# Replacing residues in an antibody Fv against Sulfurisphaera tokodaii GlmS

The starting design is an antibody Fv that sits against a patch of helices and loops on glutamine--fructose-6-phosphate aminotransferase (GlmS) from Sulfurisphaera tokodaii. However plausible they seem, the structures and binding effects described here are computed, not measured.

Target sequence, possibly one domain of the enzyme: VIEEIKNAERVIVIGAGTSYHAGLYFSIELNRLGINSLPVIASEYYNVRSKKGDLVFAISQSGETIDVLQGIRMMRNSGAKIISLTNVIESAIARESDYKIYMRAGPEIGVAATKTFTTQLASILFILSVLKKENLKKMEK

Starting design: VH: EVQLVQSGAEVKKPGATVKISCKVSGGTFSSYAIHWVQQAPGKGLEWMGRINPSGGYTYYNQKFKDKATITADKSTDTAYMELSSLRSEDTAVYFCARGTYSGWTAPDYFDYWGQGTLVTVSS VL: DIQMTQSPSSVSASVGDRVTITCKASQGIDSYVAWYQQKPGKAPKLLIYAADSLQSGVPSRFSGSGSGTDFTLTISSLQPEDFATYYCQQYDSYTFGGGTKVEIK

Modelled complex:
Amino acid sequence: VIEEIKNAERVIVIGAGTSYHAGLYFSIELNRLGINSLPVIASEYYNVRSKKGDLVFAISQSGETIDVLQGIRMMRNSGAKIISLTNVIESAIARESDYKIYMRAGPEIGVAATKTFTTQLASILFILSVLKKENLKKMEK
Amino acid sequence: EVQLVQSGAEVKKPGATVKISCKVSGGTFSSYAIHWVQQAPGKGLEWMGRINPSGGYTYYNQKFKDKATITADKSTDTAYMELSSLRSEDTAVYFCARGTYSGWTAPDYFDYWGQGTLVTVSS
Amino acid sequence: DIQMTQSPSSVSASVGDRVTITCKASQGIDSYVAWYQQKPGKAPKLLIYAADSLQSGVPSRFSGSGSGTDFTLTISSLQPEDFATYYCQQYDSYTFGGGTKVEIK
């Protein structure tokens, strides 16, 4: 997954609602690292022209968010590769993705939407920390 | 398995109207656009138009916008194409095909096809 | 309108032959190309999408290549069930090539 992000010509980050906001943060931080990134509101996926070389990072806790699913279907039609960030194995979005990241939710039972956003951010922060570590290694050269 | 089953062959006189049905099974009907493609006898394929079954939004090839009317019925998972003012050059096999998502814009390709419906227009 | 010029219009070949079919778009269409196979009396069947992505269930002897304006479908070793007509399609605005009939020699 990290190599795919580093090698992408552009990282399109798609999500709905709170997942869009998590994706926006991710996209901003990717751009700060010199990785070209475009955040996309899932309901407006049709405004984006994807291309081969794009990597689509799809954020959906359930893996069933309809606008995200429709967006990745459209973007795959251009030859783009899909990474999903979900919490449900074998969800529609996960099954239709080339690469899959599953969020590690704690054992707690509570307000699912709030915990979902927190686990999305934790997963994003982990990915960013690995990418930042890779950048520091490059700077040593 | 996704299947698209079309209505049977029709023989019509010039000036008549025909309505072809395309029943979709084995998937979520409203999640995928339905496209229509003409194939005249011994000829290639020509895209006619599409419908987004969720909202009923249609998009036509300019050549067919005054000939074809595409509709969908979500309660029966069936798309329809009506051809009006039939002429002999409308004699063709008409296919319905399923797209890969339900948006109203390109890009989309057709992963499942109906068996085709022959419409013959003769006097 | 984006025109797809497909060539050749027909090819006569034997089992085991390598067959190459080309399509040229009148303007750049990135990789928005599909290839379909059609047998007499049957509906087209999707083989390739996004210029070079093989549809599930399609034999690996089929491959696609190209981007921009020039696209190729290749059958590496022709089989008896491959005698059919093949169509390219650009799906930026939905036009088909004229078709290529692959016939037994």

Numbering is sequential along each chain shown, not by an antibody scheme.

In the third heavy-chain binding loop, CDR-H3, Y101 rests against target Y45, R73 and M74. Heavy-chain S31 and S102 form backbone hydrogen bonds to target Q70, and heavy-chain Y32 engages target R73. Heavy-chain T100, P107 and Y109 join light-chain Y91 around target N77. Light-chain D30 and D92 form salt bridges with target R49, as light-chain D52 does with target K52. This design is the first lead.

## 1. Light-chain Y32T

With light-chain Y32T introduced, predicted affinity for the target holds about steady. The CDR-L1 tyrosine lies against target R49 and S78 and hydrogen-bonds to the backbone of target S50. The shorter threonine keeps only the S78 contact, and light-chain D30 loses its salt bridge.

New packing may compensate: heavy-chain W104 meets target Y46 and M74, and light-chain S31 meets target K52. The starting design remains the current lead.

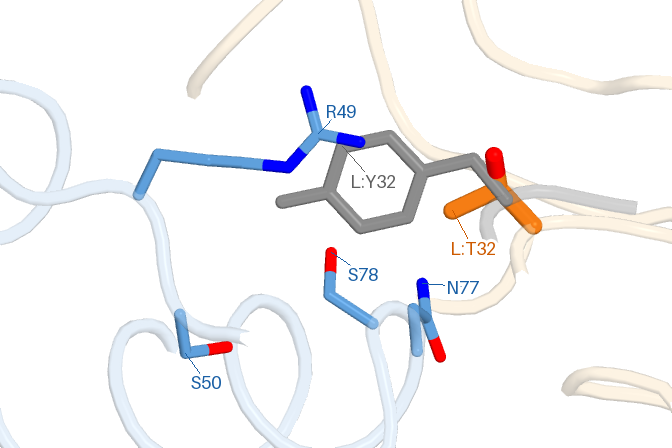
Light-chain Y32T beside target R49, S50, N77 and S78, with the old side chain gray, the new one orange and target residues blue. The close-ups each come from a single predicted structure, whose polar contacts are dashed; the text counts only contacts that most of the models share.

## 2. Heavy-chain Y57S and S102T

What heavy-chain Y57S and S102T produce is essentially unaltered predicted binding. Position 57, in CDR-H2, makes no lasting target contact with either side chain. Threonine at 102 keeps the backbone bond to target Q70 and adds hydrogen bonds to target Y45 and Q70, while heavy-chain W104 settles against target Y46.

Polar groups must give up water to bond with each other, which may explain the lack of gain. Neither replacement is kept.

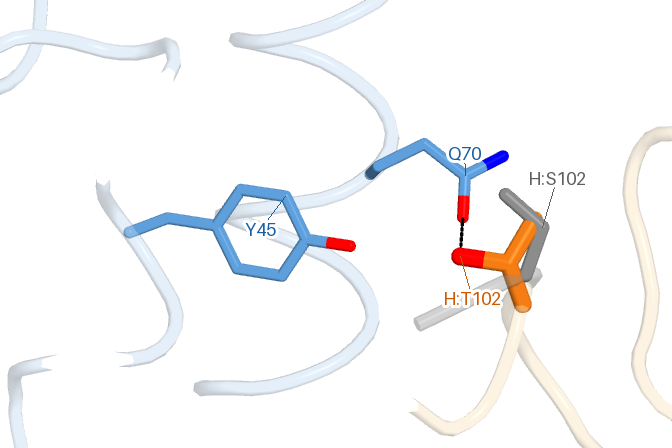
Heavy-chain S102T with target Y45 and Q70.

## 3. Heavy-chain S102Q and light-chain Y32S

In terms of predicted binding, heavy-chain S102Q with light-chain Y32S is a large step backward from the current lead. Beforehand, heavy-chain S102 bonds to target Q70, and light-chain Y32 contacts target R49, S50 and S78. The candidate cannot be placed reliably, so its contacts are unknown.

Threonine appears tolerated at both positions. Glutamine may be too long, or serine may offer too little packing surface, but the effects cannot be separated. Both are dropped.

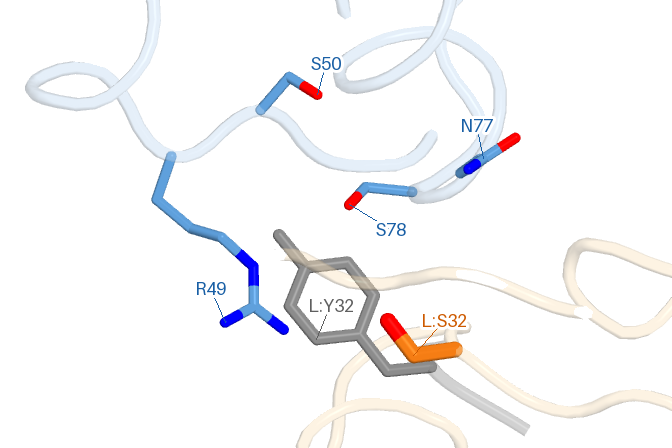
Light-chain Y32S with target R49, S50, N77 and S78.

## 4. Heavy-chain Y57S and T105V

The annotation for heavy-chain Y57S with T105V is affinity-enhancing, by prediction. Position 57 still has no stable contact. Threonine 105 only grazes target Y46, and valine, which has a methyl in place of the hydroxyl, makes no persistent contact. Neighbouring heavy-chain W104 gains packing against target Y46.

That packing also appears in candidates 1 and 2 without a gain, so the contacts do not fully explain this result. Both replacements enter the current lead.

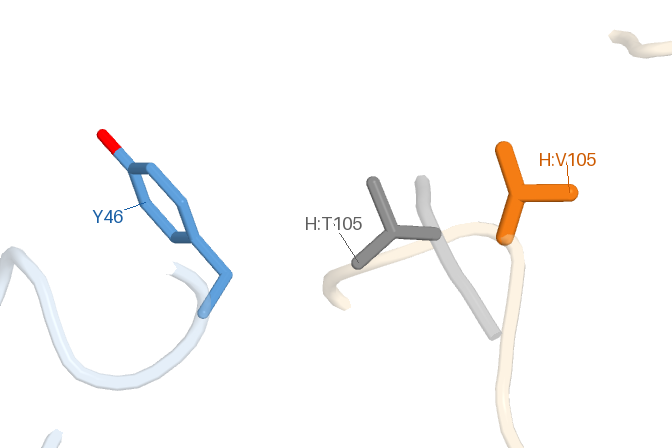
Heavy-chain T105V with target Y46.

## 5. Heavy-chain V105T and Y109W

Relative to the current lead, heavy-chain V105T with Y109W is predicted to bind far worse. In the lead, V105 makes no firm contact, while Y109 lies against target N77. No dependable pose emerges for the candidate.

Because threonine at 105 is compatible with the starting pose, suspicion falls on tryptophan, whose larger ring may crowd the residues around target N77. It is not tested alone, however. The lead stands.

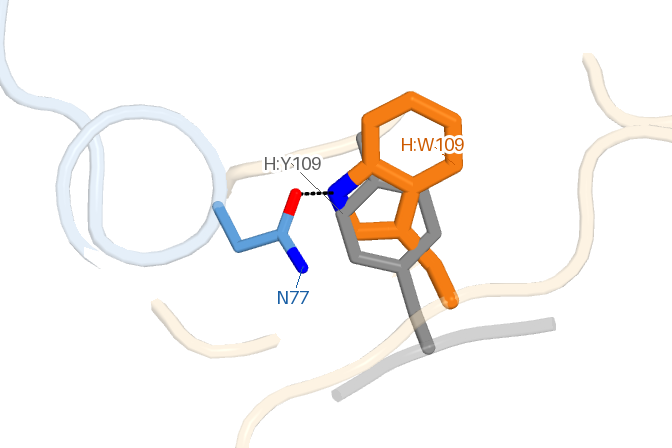
Heavy-chain Y109W with target N77.

## 6. Heavy-chain T100L and light-chain Y49W, A50D and Y91H

Under heavy-chain T100L with light-chain Y49W, A50D and Y91H, predicted affinity goes down sharply. In the lead, heavy-chain T100 and light-chain Y91 hydrogen-bond to target N77. Light-chain A50 bonds through its backbone to target K52 and touches target S78, while light-chain Y49, in the framework, brushes target R76.

The new placement is too uncertain to interpret. Leucine lacks threonine's hydroxyl, histidine has less reach than tyrosine, and aspartate puts charge where a methyl fits, so several causes are plausible. None of these replacements is retained.

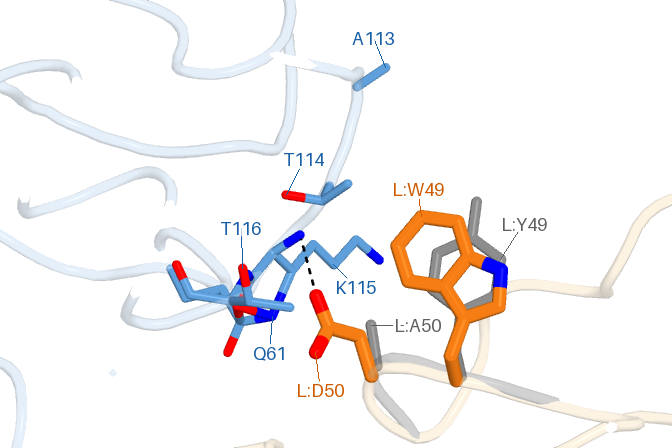
Light-chain A50D and Y49W, with the old binder laid onto the new pose, beside target Q61, A113, T114, K115 and T116.

## 7. Heavy-chain W104Y and V105T and light-chain A50G

With heavy-chain W104Y and V105T and light-chain A50G introduced, computed affinity stays about level. Tyrosine rests against target Y46 as tryptophan does, suggesting that either aromatic ring serves, and heavy-chain position 105 remains unengaged.

Glycine preserves the backbone bond to target K52 but, lacking alanine's methyl, loses the packing against target S78. A new hydrogen bond from light-chain S31 to that residue's backbone may offset this. The current lead is unchanged.

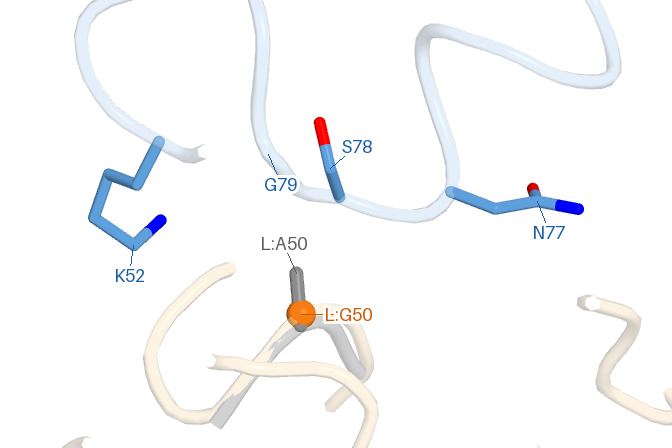
Light-chain A50G with target K52, N77, S78 and G79.

## 8. Heavy-chain Y59S, W104Y and V105T and light-chain S93D

In terms of predicted binding, heavy-chain Y59S, W104Y and V105T with light-chain S93D is an improvement over the current lead. Tyrosine 104 maintains the packing against target Y46, and the other replaced positions have no stable contact before or after.

Comparison with candidate 7 points tentatively toward heavy-chain Y59S or light-chain S93D. The latter adds negative charge beside light-chain D92 and might attract target R49 at a distance, but no direct contact explains the gain. All four replacements are carried forward, restoring threonine at heavy-chain 105.

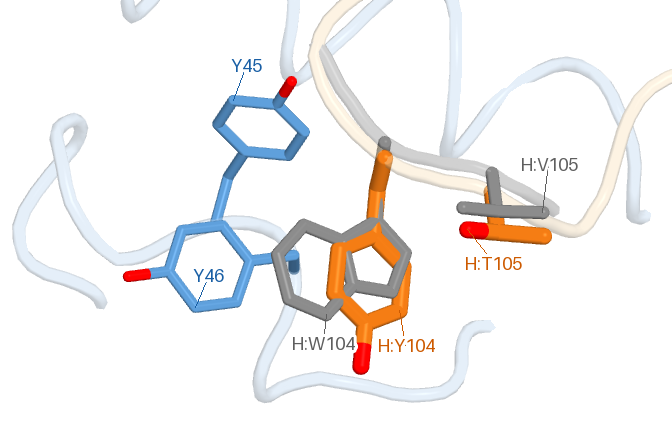
Heavy-chain W104Y and V105T with target Y45 and Y46.

## 9. Heavy-chain Y104W and A106S and light-chain S53D

Heavy-chain Y104W and A106S with light-chain S53D is annotated as roughly neutral for predicted affinity. Tryptophan again meets target Y46, and serine 106 skims target M74, where alanine has no steady contact. At light-chain 53, aspartate turns a glancing contact with target K52 into a salt bridge.

That lysine already pairs with light-chain D52, so another partner may add little, or the accompanying replacements may cancel a benefit. The candidate is set aside.

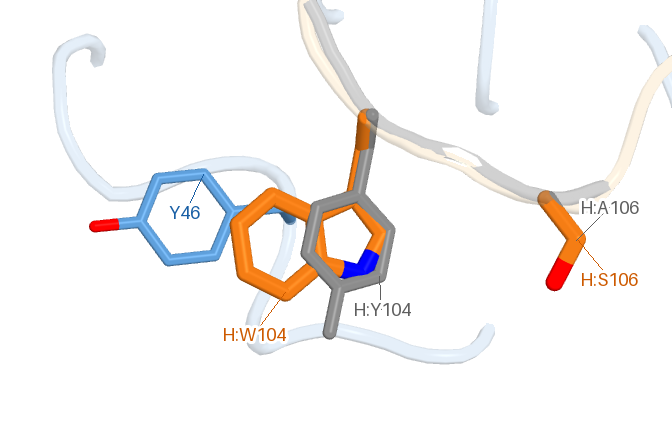
Heavy-chain Y104W and A106S with target Y46.

## 10. Heavy-chain T28E and light-chain K24Q, G28D, V33L and S53D

Relative to the current lead, heavy-chain T28E with light-chain K24Q, G28D, V33L and S53D is expected to bind slightly better. Among these positions, only light-chain 53 engages the target, again exchanging a faint contact for a salt bridge with target K52.

Every replacement except V33L makes the binder more negative, which may suit a site rich in lysine and arginine. None can be credited individually. The whole set joins the current lead.

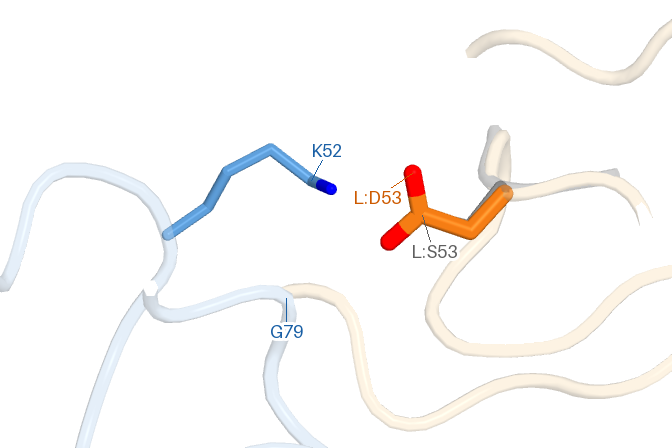
Light-chain S53D with target K52 and G79.

## 11. Heavy-chain E28T and light-chain D28E

Under heavy-chain E28T and light-chain D28E, modelled affinity holds roughly steady. Neither position keeps contact with the target, before or after. One replacement removes a negative charge and the other lengthens an acidic side chain, suggesting some latitude at these peripheral sites. The lead stays as it is.

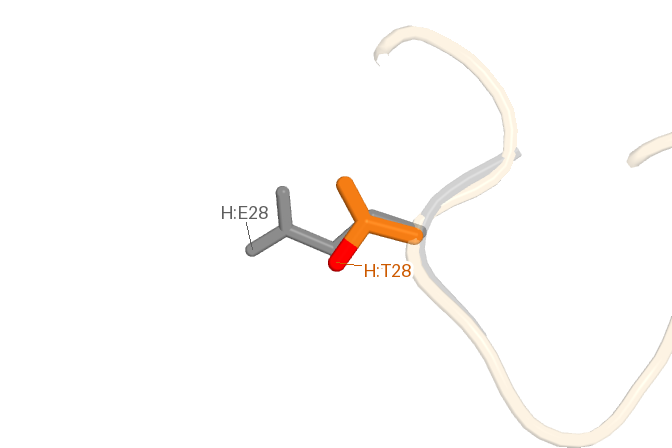
Heavy-chain E28T, with no target residue near enough to draw.

## 12. Heavy-chain E28T and light-chain Q24K and A34N

With heavy-chain E28T and light-chain Q24K and A34N introduced, predicted affinity falls. None of these positions directly engages the target in either design. Nearby, light-chain Y32 loses its packing against target N77 and gains a hydrogen bond to target S50, while light-chain S31 bonds to the backbone of target S78.

The larger asparagine may shift CDR-L1, and the two reversions make the binder less negative. Either could contribute to the loss. The replacements are discarded.

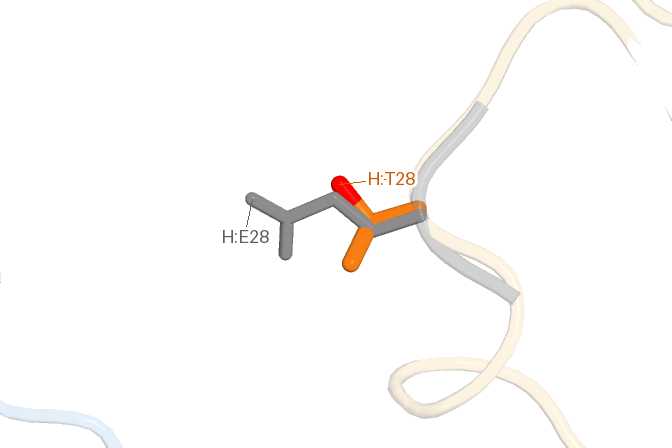
Heavy-chain E28T, with the target too distant to appear.

## 13. Heavy-chain Y101L

What heavy-chain Y101L produces is far weaker predicted binding. Leucine still contacts target R73 and M74 but loses target Y45. Hydrogen bonds to target Q70 also disappear from the backbones of heavy-chain S31 and G103 and the side chain of heavy-chain S102. New contacts from heavy-chain S102, T105 and D108 to target Q70, M74 and N77, respectively, do not make up the difference.

This replacement stands alone, so the loss can be assigned to it. Tyrosine's flat ring probably both reaches target Y45 and positions the loop for hydrogen bonding, which branched leucine does less well. The current lead keeps tyrosine.

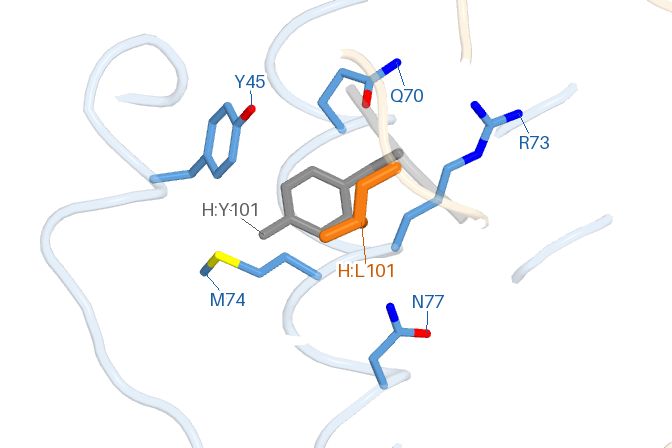
Heavy-chain Y101L with target Y45, Q70, R73, M74 and N77.

## 14. Light-chain D52W

In terms of computed binding, light-chain D52W is a step backward from the current lead. The salt bridge with target K52 gives way to tryptophan packing against the lysine. Light-chain S31 gains contacts with target K52 and S78, but heavy-chain G103 loses its bond to target Q70, and heavy-chain Y104 leaves target Y46.

Complementary charge appears more useful here than bulk, and the heavy-chain losses suggest that the whole Fv shifts. Aspartate stays.

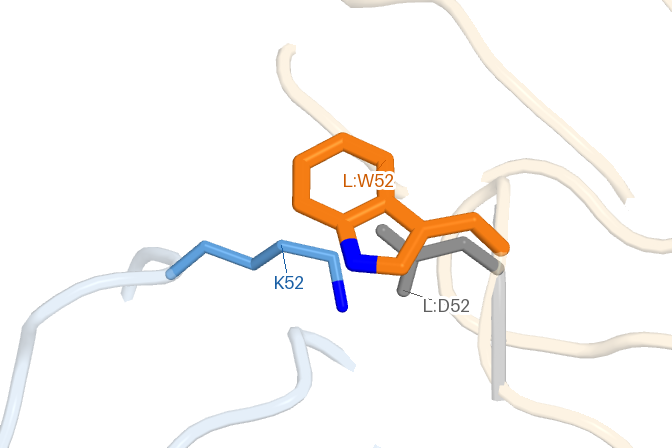
Light-chain D52W with target K52.

## The final design and what the target favors

Candidate 10 is the best overall, with a confidently modelled interface and far better predicted binding than the start. It carries heavy-chain T28E, Y57S, Y59S and W104Y, and light-chain K24Q, G28D, V33L, S53D and S93D.

Final design: VH: EVQLVQSGAEVKKPGATVKISCKVSGGEFSSYAIHWVQQAPGKGLEWMGRINPSGGSTSYNQKFKDKATITADKSTDTAYMELSSLRSEDTAVYFCARGTYSGYTAPDYFDYWGQGTLVTVSS VL: DIQMTQSPSSVSASVGDRVTITCQASQDIDSYLAWYQQKPGKAPKLLIYAADDLQSGVPSRFSGSGSGTDFTLTISSLQPEDFATYYCQQYDDYTFGGGTKVEIK

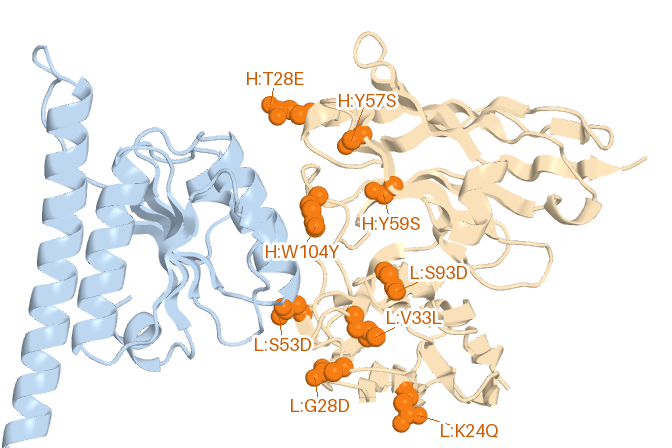
The final complex, with the target pale blue, the binder pale orange and side chains that differ from the start as orange spheres.

The predictions favor an aromatic anchor at heavy-chain 101, where tyrosine spans target Y45, R73 and M74, and either tyrosine or tryptophan at heavy-chain 104 against target Y46. Between them, small residues hydrogen-bond to target Q70: serine or threonine at 102 and glycine at 103. They also favor preserving heavy-chain T100, P107 and Y109 and light-chain Y91 around target N77, although none is tested alone.

On the light chain, the predictions favor aspartates at 30 and 92 facing target R49, and at 52 and 53 facing target K52, with a small residue at 50. Extra negative charge nearby may help, but every gain comes from grouped replacements, mostly outside direct contact.

The clearest things to avoid are leucine at heavy-chain 101 and tryptophan at light-chain 52. The predictions also disfavor combinations that remodel the surroundings of target N77, pair heavy-chain S102Q with light-chain Y32S, or enlarge light-chain 34 while reducing negative charge.